User: An arginine, one of two side by side on a helix, marks this site on a LuxR C-terminal-related transcriptional regulator from Streptomyces. The binder is a nanobody, numbered sequentially along its chain.

Target: MWERARPYGEPHHGIDLLDTRILRLLLAGLTNHAVAAQVDMSARTVQRRIQGLMVQAGATTRIQLGWYARHHGWA

Starting nanobody: QVQLQESGGGLVQAGGSLRLSCAASGIILDVIGAAWYRQTPGKQRERIAIITYLGYTNYVDSVKGRFTISRDDAKNTMYLQMNSLIPEDTAVYYCNLQLNIDGELEQFWGRGTQVTVSS

How firm is the evidence on each replacement?

Model: Structures and binding effects alike are computed, and none has been checked by experiment. Each design is built on the best so far, the incumbent, and compared with it.

User: What do L29D in CDR1 and Y56R in CDR2 do?

Model: The pair is predicted to be advantageous and is carried forward. Binder Tyr56 lay against target Pro7 and Pro11; arginine instead forms salt bridges with target Asp16 and Asp19, despite the like charge of nearby Arg49. Position 29 has no stable contact either way. Charge pairing may explain the gain, but neither replacement is tested alone.

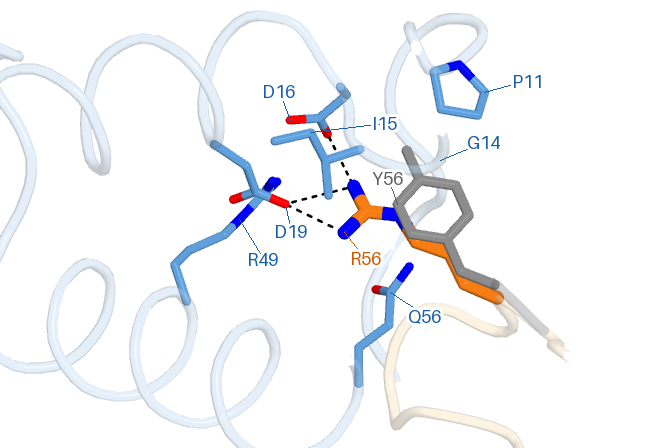
Y56R near target Asp16, Asp19 and Arg49, with the old side chain gray, the new one orange and target residues blue. Only one of the repeated predictions is pictured each time, with dashes for its possible hydrogen bonds; the text goes by what most predictions agree on, which may be fewer bonds.

User: What about I32A in CDR1?

Model: It underperforms badly in silico, with no reliable pose. Isoleucine rests against target Arg48, Gln51 and Val55, and this arrangement probably depends on that nonpolar bulk.

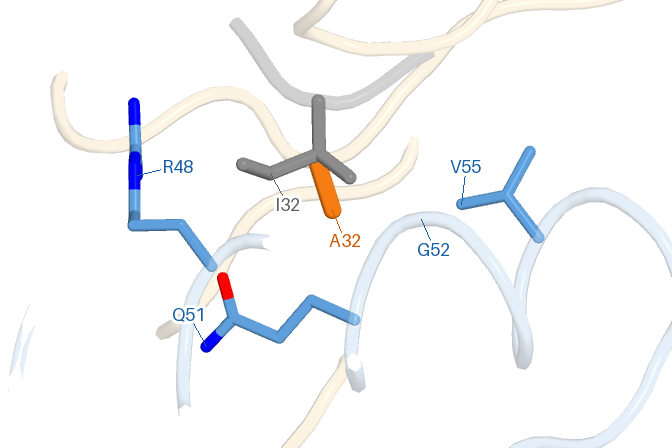
I32A beside target Arg48, Gln51 and Val55.

User: And D30E, I32Y, R56Q and L105S together?

Model: By the model, this design is far less likely to bind. It finds no convincing placement, and blame cannot be assigned. The replacements disturb binder Asp30's salt bridges to target Arg44 and Arg48, the charge at binder 56, and the packing of binder Ile32 and Leu105 on target Gln51 and Val55.

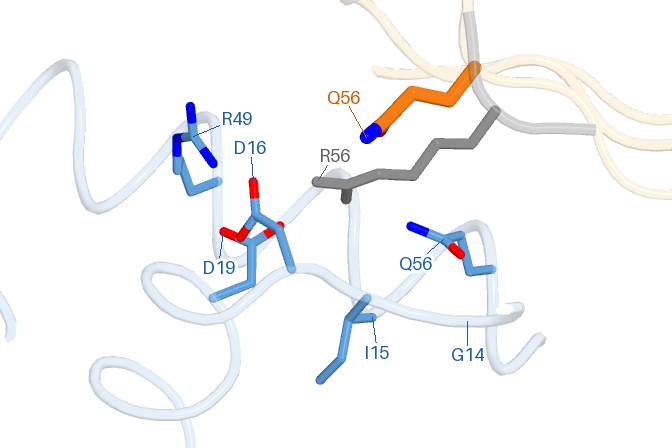
R56Q near target Asp16, Asp19 and Arg49.

User: Does reversing a CDR3 charge with E104R matter?

Model: It is predicted to be tolerated, with no real gain, so the incumbent stays. Either side chain only grazes target Gln51, which may explain the indifference.

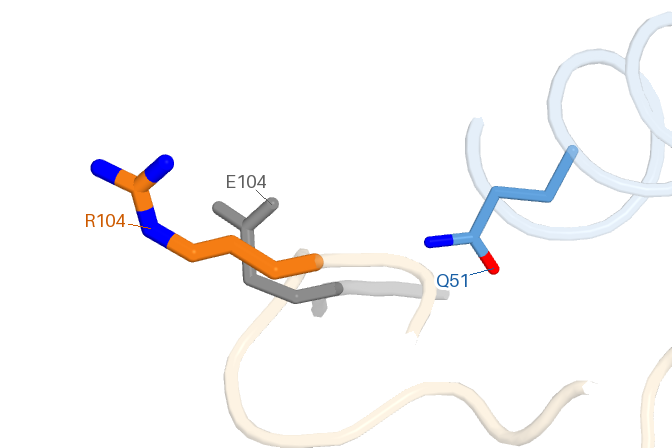
E104R beside target Gln51.

User: How about D30F with L54V in CDR2?

Model: The prediction is severely damaging, and the pose is uncertain. Phenylalanine cannot form aspartate's salt bridges to the target arginines, and valine shortens the side chain touching target Arg49. Either could be responsible.

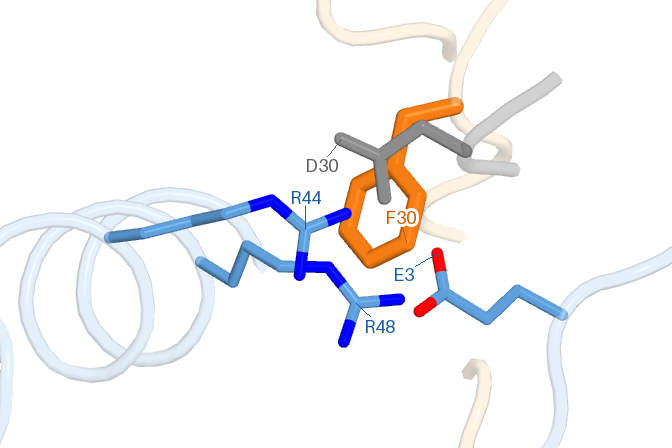
D30F overlaid on the earlier pose, near target Arg44 and Arg48.

User: What if I32A comes with Q98Y, L99I and G103D in CDR3?

Model: This design outperforms the incumbent in silico and replaces it. The pose shifts. Binder Gly103 offered backbone hydrogen bonds to target Gln47 and Gln51; aspartate bonds to Gln47 and forms a salt bridge with target Arg62. Binder Ala32 touches only Gln51, Tyr98 keeps glutamine's contact with target Val55, and position 99 still has no lasting partner. The new pose seems to accommodate the alanine that failed alone, though no single replacement can take the credit.

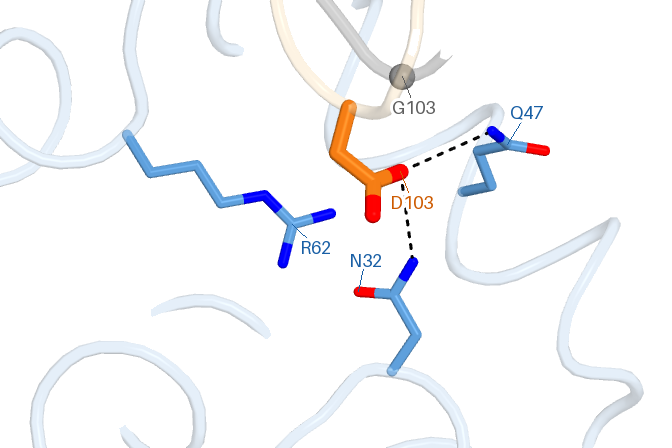
G103D near target Gln47 and Arg62, with the old binder overlaid on the new pose.

User: What comes of D30W with Y53E in CDR2?

Model: The model finds it much less likely to bind. Tryptophan trades the salt bridge to target Arg48 for a hydrogen bond to target Gln51, while binder Glu53 adds a bridge to Arg48 where tyrosine only packed. The binder moves, however, and its Asp103 loses target Arg62, which may outweigh the new contacts.

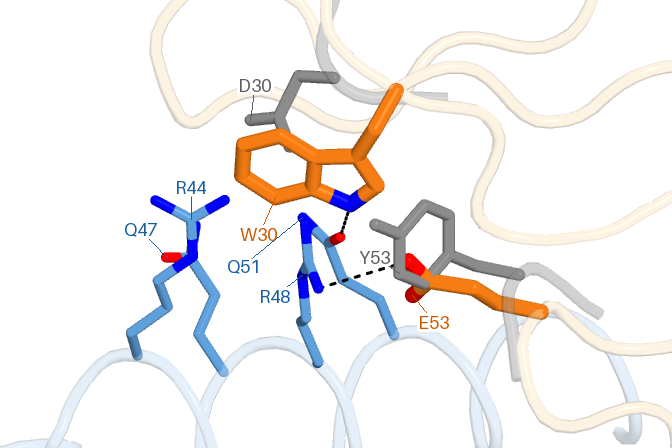
D30W and Y53E around target Arg48 and Gln51.

User: And E106K in CDR3?

Model: It is predicted to be damaging. Neither side chain holds a target contact, so the effect appears indirect: the pose shifts, separating binder Asp103 from target Arg62 and binder Asn100 from target Gln51.

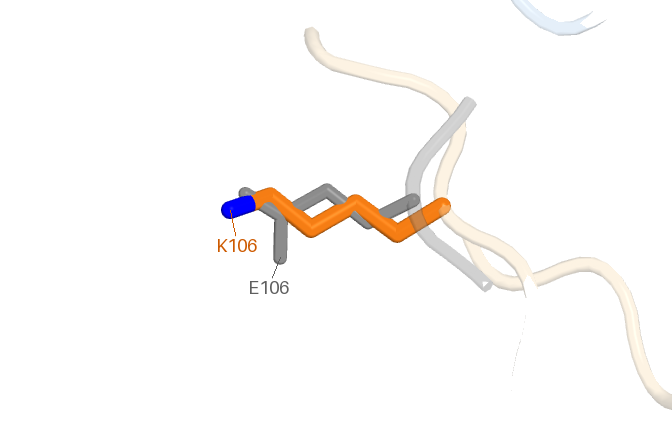
E106K, with no target residue close enough to draw.

User: How do D30E and L105D fare?

Model: They underperform heavily in silico, leaving no trustworthy pose. Glutamate lengthens the side chain paired with target Arg48. Binder Leu105 now sits against target Met54 and Thr60, where a carboxylate is plausibly unwelcome, but the two effects cannot be separated.

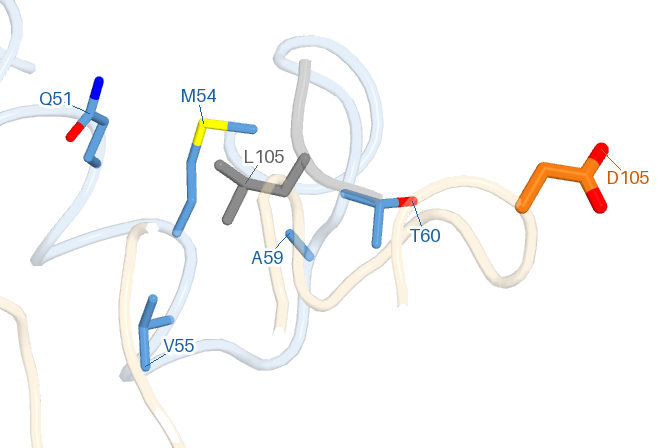
L105D overlaid on the earlier pose, near target Met54 and Thr60.

User: What about D103G with E106R?

Model: Binding becomes less likely, by the model. Glycine gives up the links to target Gln47 and Arg62, while the new arginine just brushes target Thr60. The pose moves and binder Leu105 leaves Thr60. Since a positive charge at 106 hurt on its own, glycine may not be the whole cause.

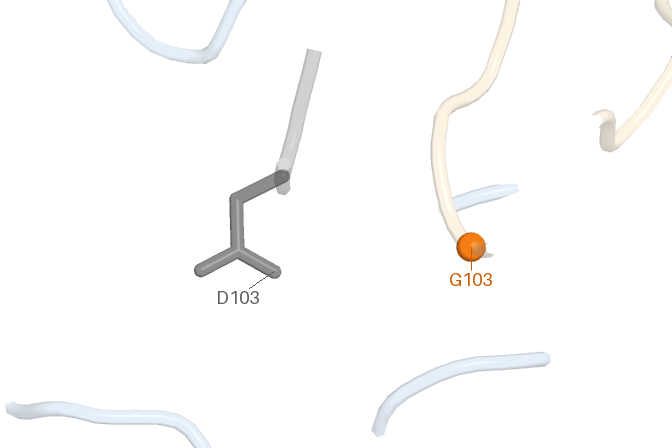
D103G with the old binder overlaid on the new pose and no target residue close enough to draw.

User: And G33M in CDR1 with L105S?

Model: This pair is predicted to be very damaging, with no dependable pose. Methionine adds bulk where glycine skimmed target Val55, and serine removes leucine's nonpolar surface. Crowding, lost packing or both could be at work.

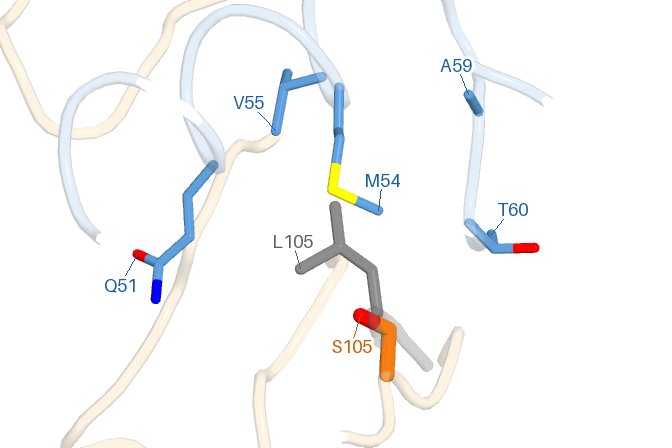
L105S overlaid on the earlier pose, near target Met54 and Thr60.

User: What of L54N, D102N, D103G and Q107D?

Model: In silico they fall far below the incumbent, and the placement is unresolved. Binder Leu54 and Asp102 had no persistent partners, so losing Asp103's salt bridge or putting a charge where Gln107 met target Thr60 are the more obvious suspects.

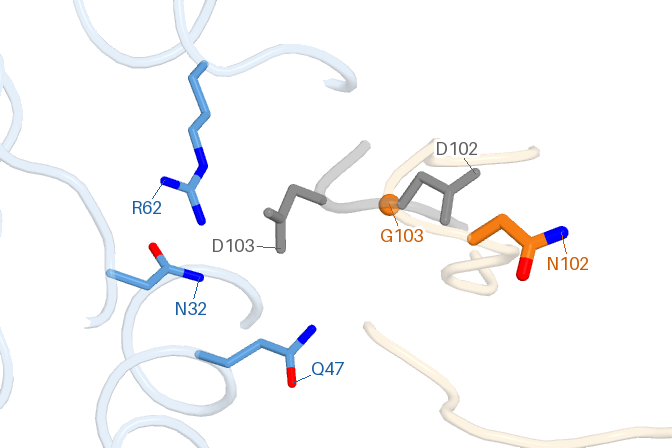
D103G and D102N overlaid on the earlier pose, near target Gln47 and Arg62.

User: How about I50Y, Y53R and R56K in CDR2, plus Q107L?

Model: The model rates this design far less likely to bind. Binder Arg53 faces the like charge of target Arg48, and Lys56 hydrogen-bonds to target Gln56 but lacks arginine's bridges to Asp16 and Asp19. Binder Tyr50 adds target Val55 to its Gln56 contact, and Leu107 stays on target Thr60. The shifted pose also breaks the bridge to target Arg62, so poorer charge matching is a reasonable guess.

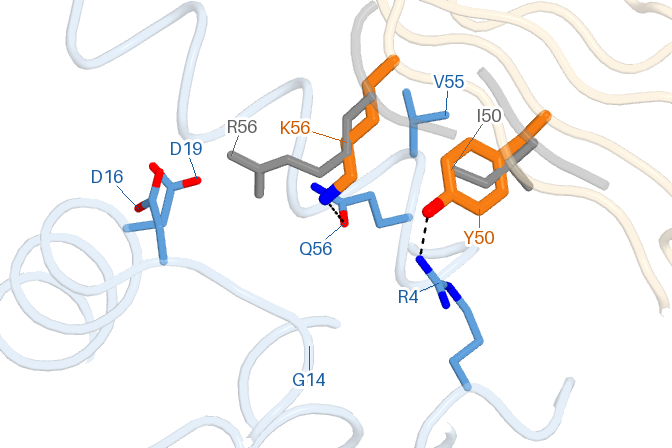
R56K and I50Y near target Asp16, Asp19, Val55 and Gln56.

User: What does L105S do alone?

Model: It is predicted to be strongly damaging. The backbone hydrogen bond to target Thr60 survives, but side-chain packing on Met54 and Thr60 disappears, and binder Ala32 loses target Gln51. Leucine's hydrophobic bulk evidently matters in this pose.

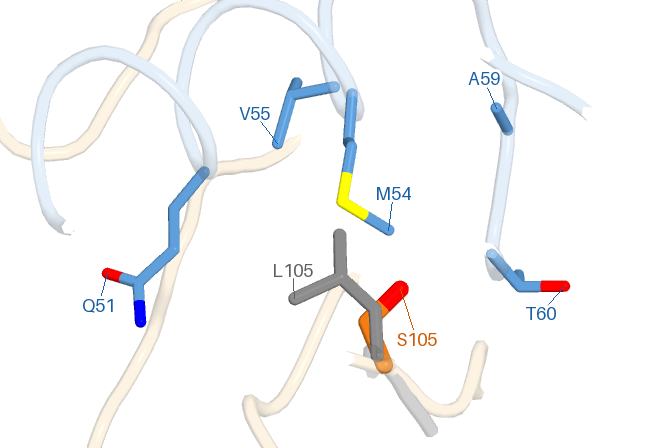
L105S beside target Met54 and Thr60.

User: And N100A in CDR3?

Model: It outperforms in silico and becomes the incumbent. Alanine keeps asparagine's packing on target Gln51 without its hydrogen bond, and binder Arg56 loses its bridge to target Asp19. These contacts do not explain the gain.

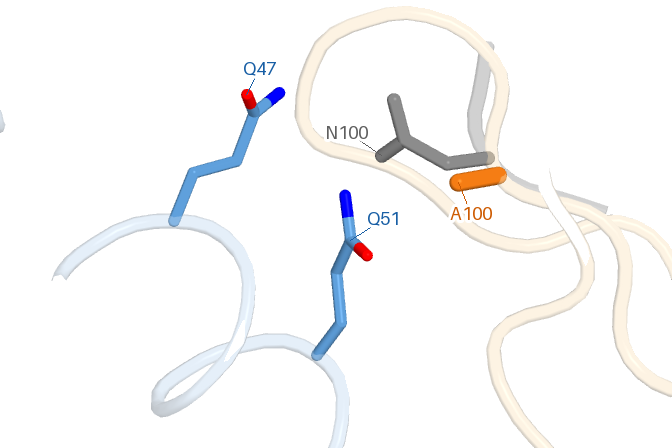
N100A near target Gln47 and Gln51.

User: What happens on restoring isoleucine with A32I?

Model: The design is much less likely to bind, by the model. Isoleucine keeps target Gln51 and regains Arg48 and Val55, but the pose shifts and binder Thr52 comes off target Gly52 and Val55. The bulk that suited the earlier arrangement seems to obstruct this one.

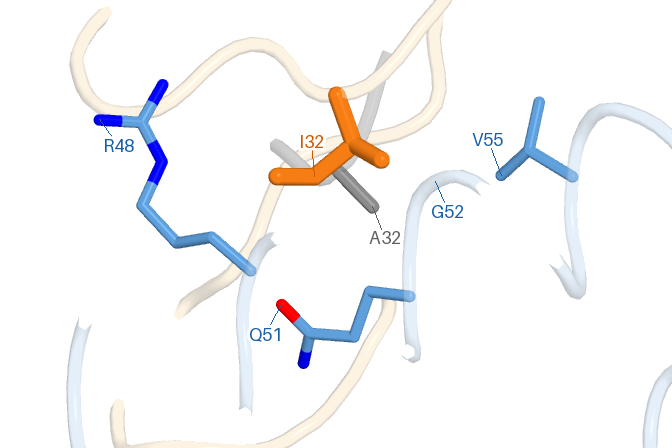
A32I among target Arg48, Gln51, Gly52 and Val55.

User: What about R56Y, Y98M, D102N and L105S?

Model: Together they underperform sharply in silico. Binder Tyr56 packs on target Gly14 where arginine hydrogen-bonded to its backbone, Met98 stays on target Val55, and Asn102 gains a backbone bond to target Gln47. Ser105 again loses leucine's packing, which could suffice to explain the drop.

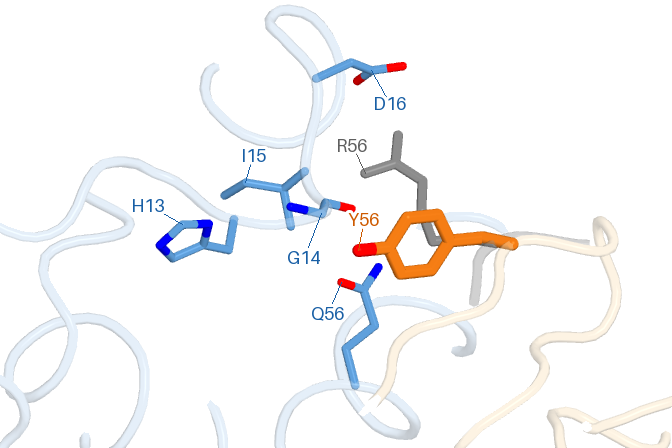
R56Y near target Gly14 and Gln56.

User: And Y98L?

Model: The prediction is that it is tolerated, essentially a tie, so tyrosine stays. Leucine loses target Val55 while binder Ile50 picks it up, perhaps compensating.

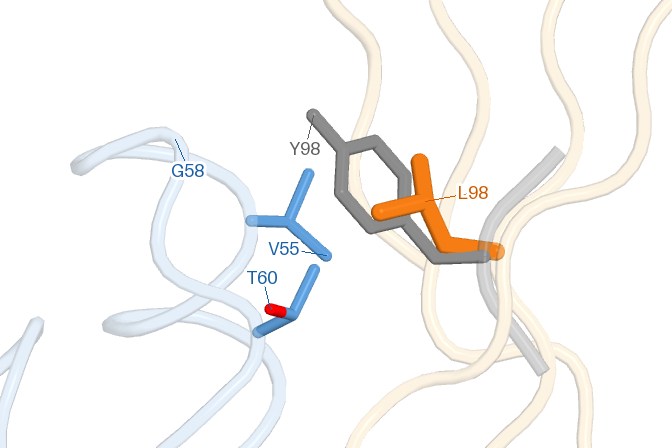
Y98L near target Val55, Gly58 and Thr60.

User: Which design is best overall, and what does this target want?

Model: The best carries L29D, I32A, Y56R, Q98Y, L99I, N100A and G103D. It is predicted to be far better than the start, with a confidently modeled interface.

Final nanobody: QVQLQESGGGLVQAGGSLRLSCAASGIIDDVAGAAWYRQTPGKQRERIAIITYLGRTNYVDSVKGRFTISRDDAKNTMYLQMNSLIPEDTAVYYCNLYIAIDDELEQFWGRGTQVTVSS

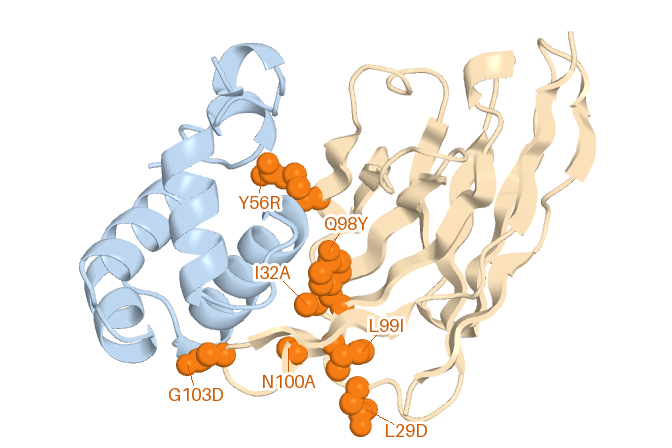
The final complex, with the target pale blue, the binder pale orange and side chains differing from the start as orange spheres.

The predictions favor leucine at binder 105 against target Met54 and Thr60, and small side chains at binder 32 and 100 beside target Gln51, although alanine at 32 works only with the remodeled CDR3. Aspartate at binder 103 facing target Arg62 and arginine at binder 56 near target Gly14 also appear favorable, with neither tested alone. Binder Arg47, Ile50, Thr52 and Tyr98 cover target Val55 and Gln56, and binder Tyr53 rests on target Arg48.

Binder positions 98 and 104 show some latitude. The predictions argue against a small polar residue at 105, a positive charge at 106 and renewed bulk at 32. Binder Asp30 is also safest kept, since every design replacing it fares badly, though always alongside other replacements.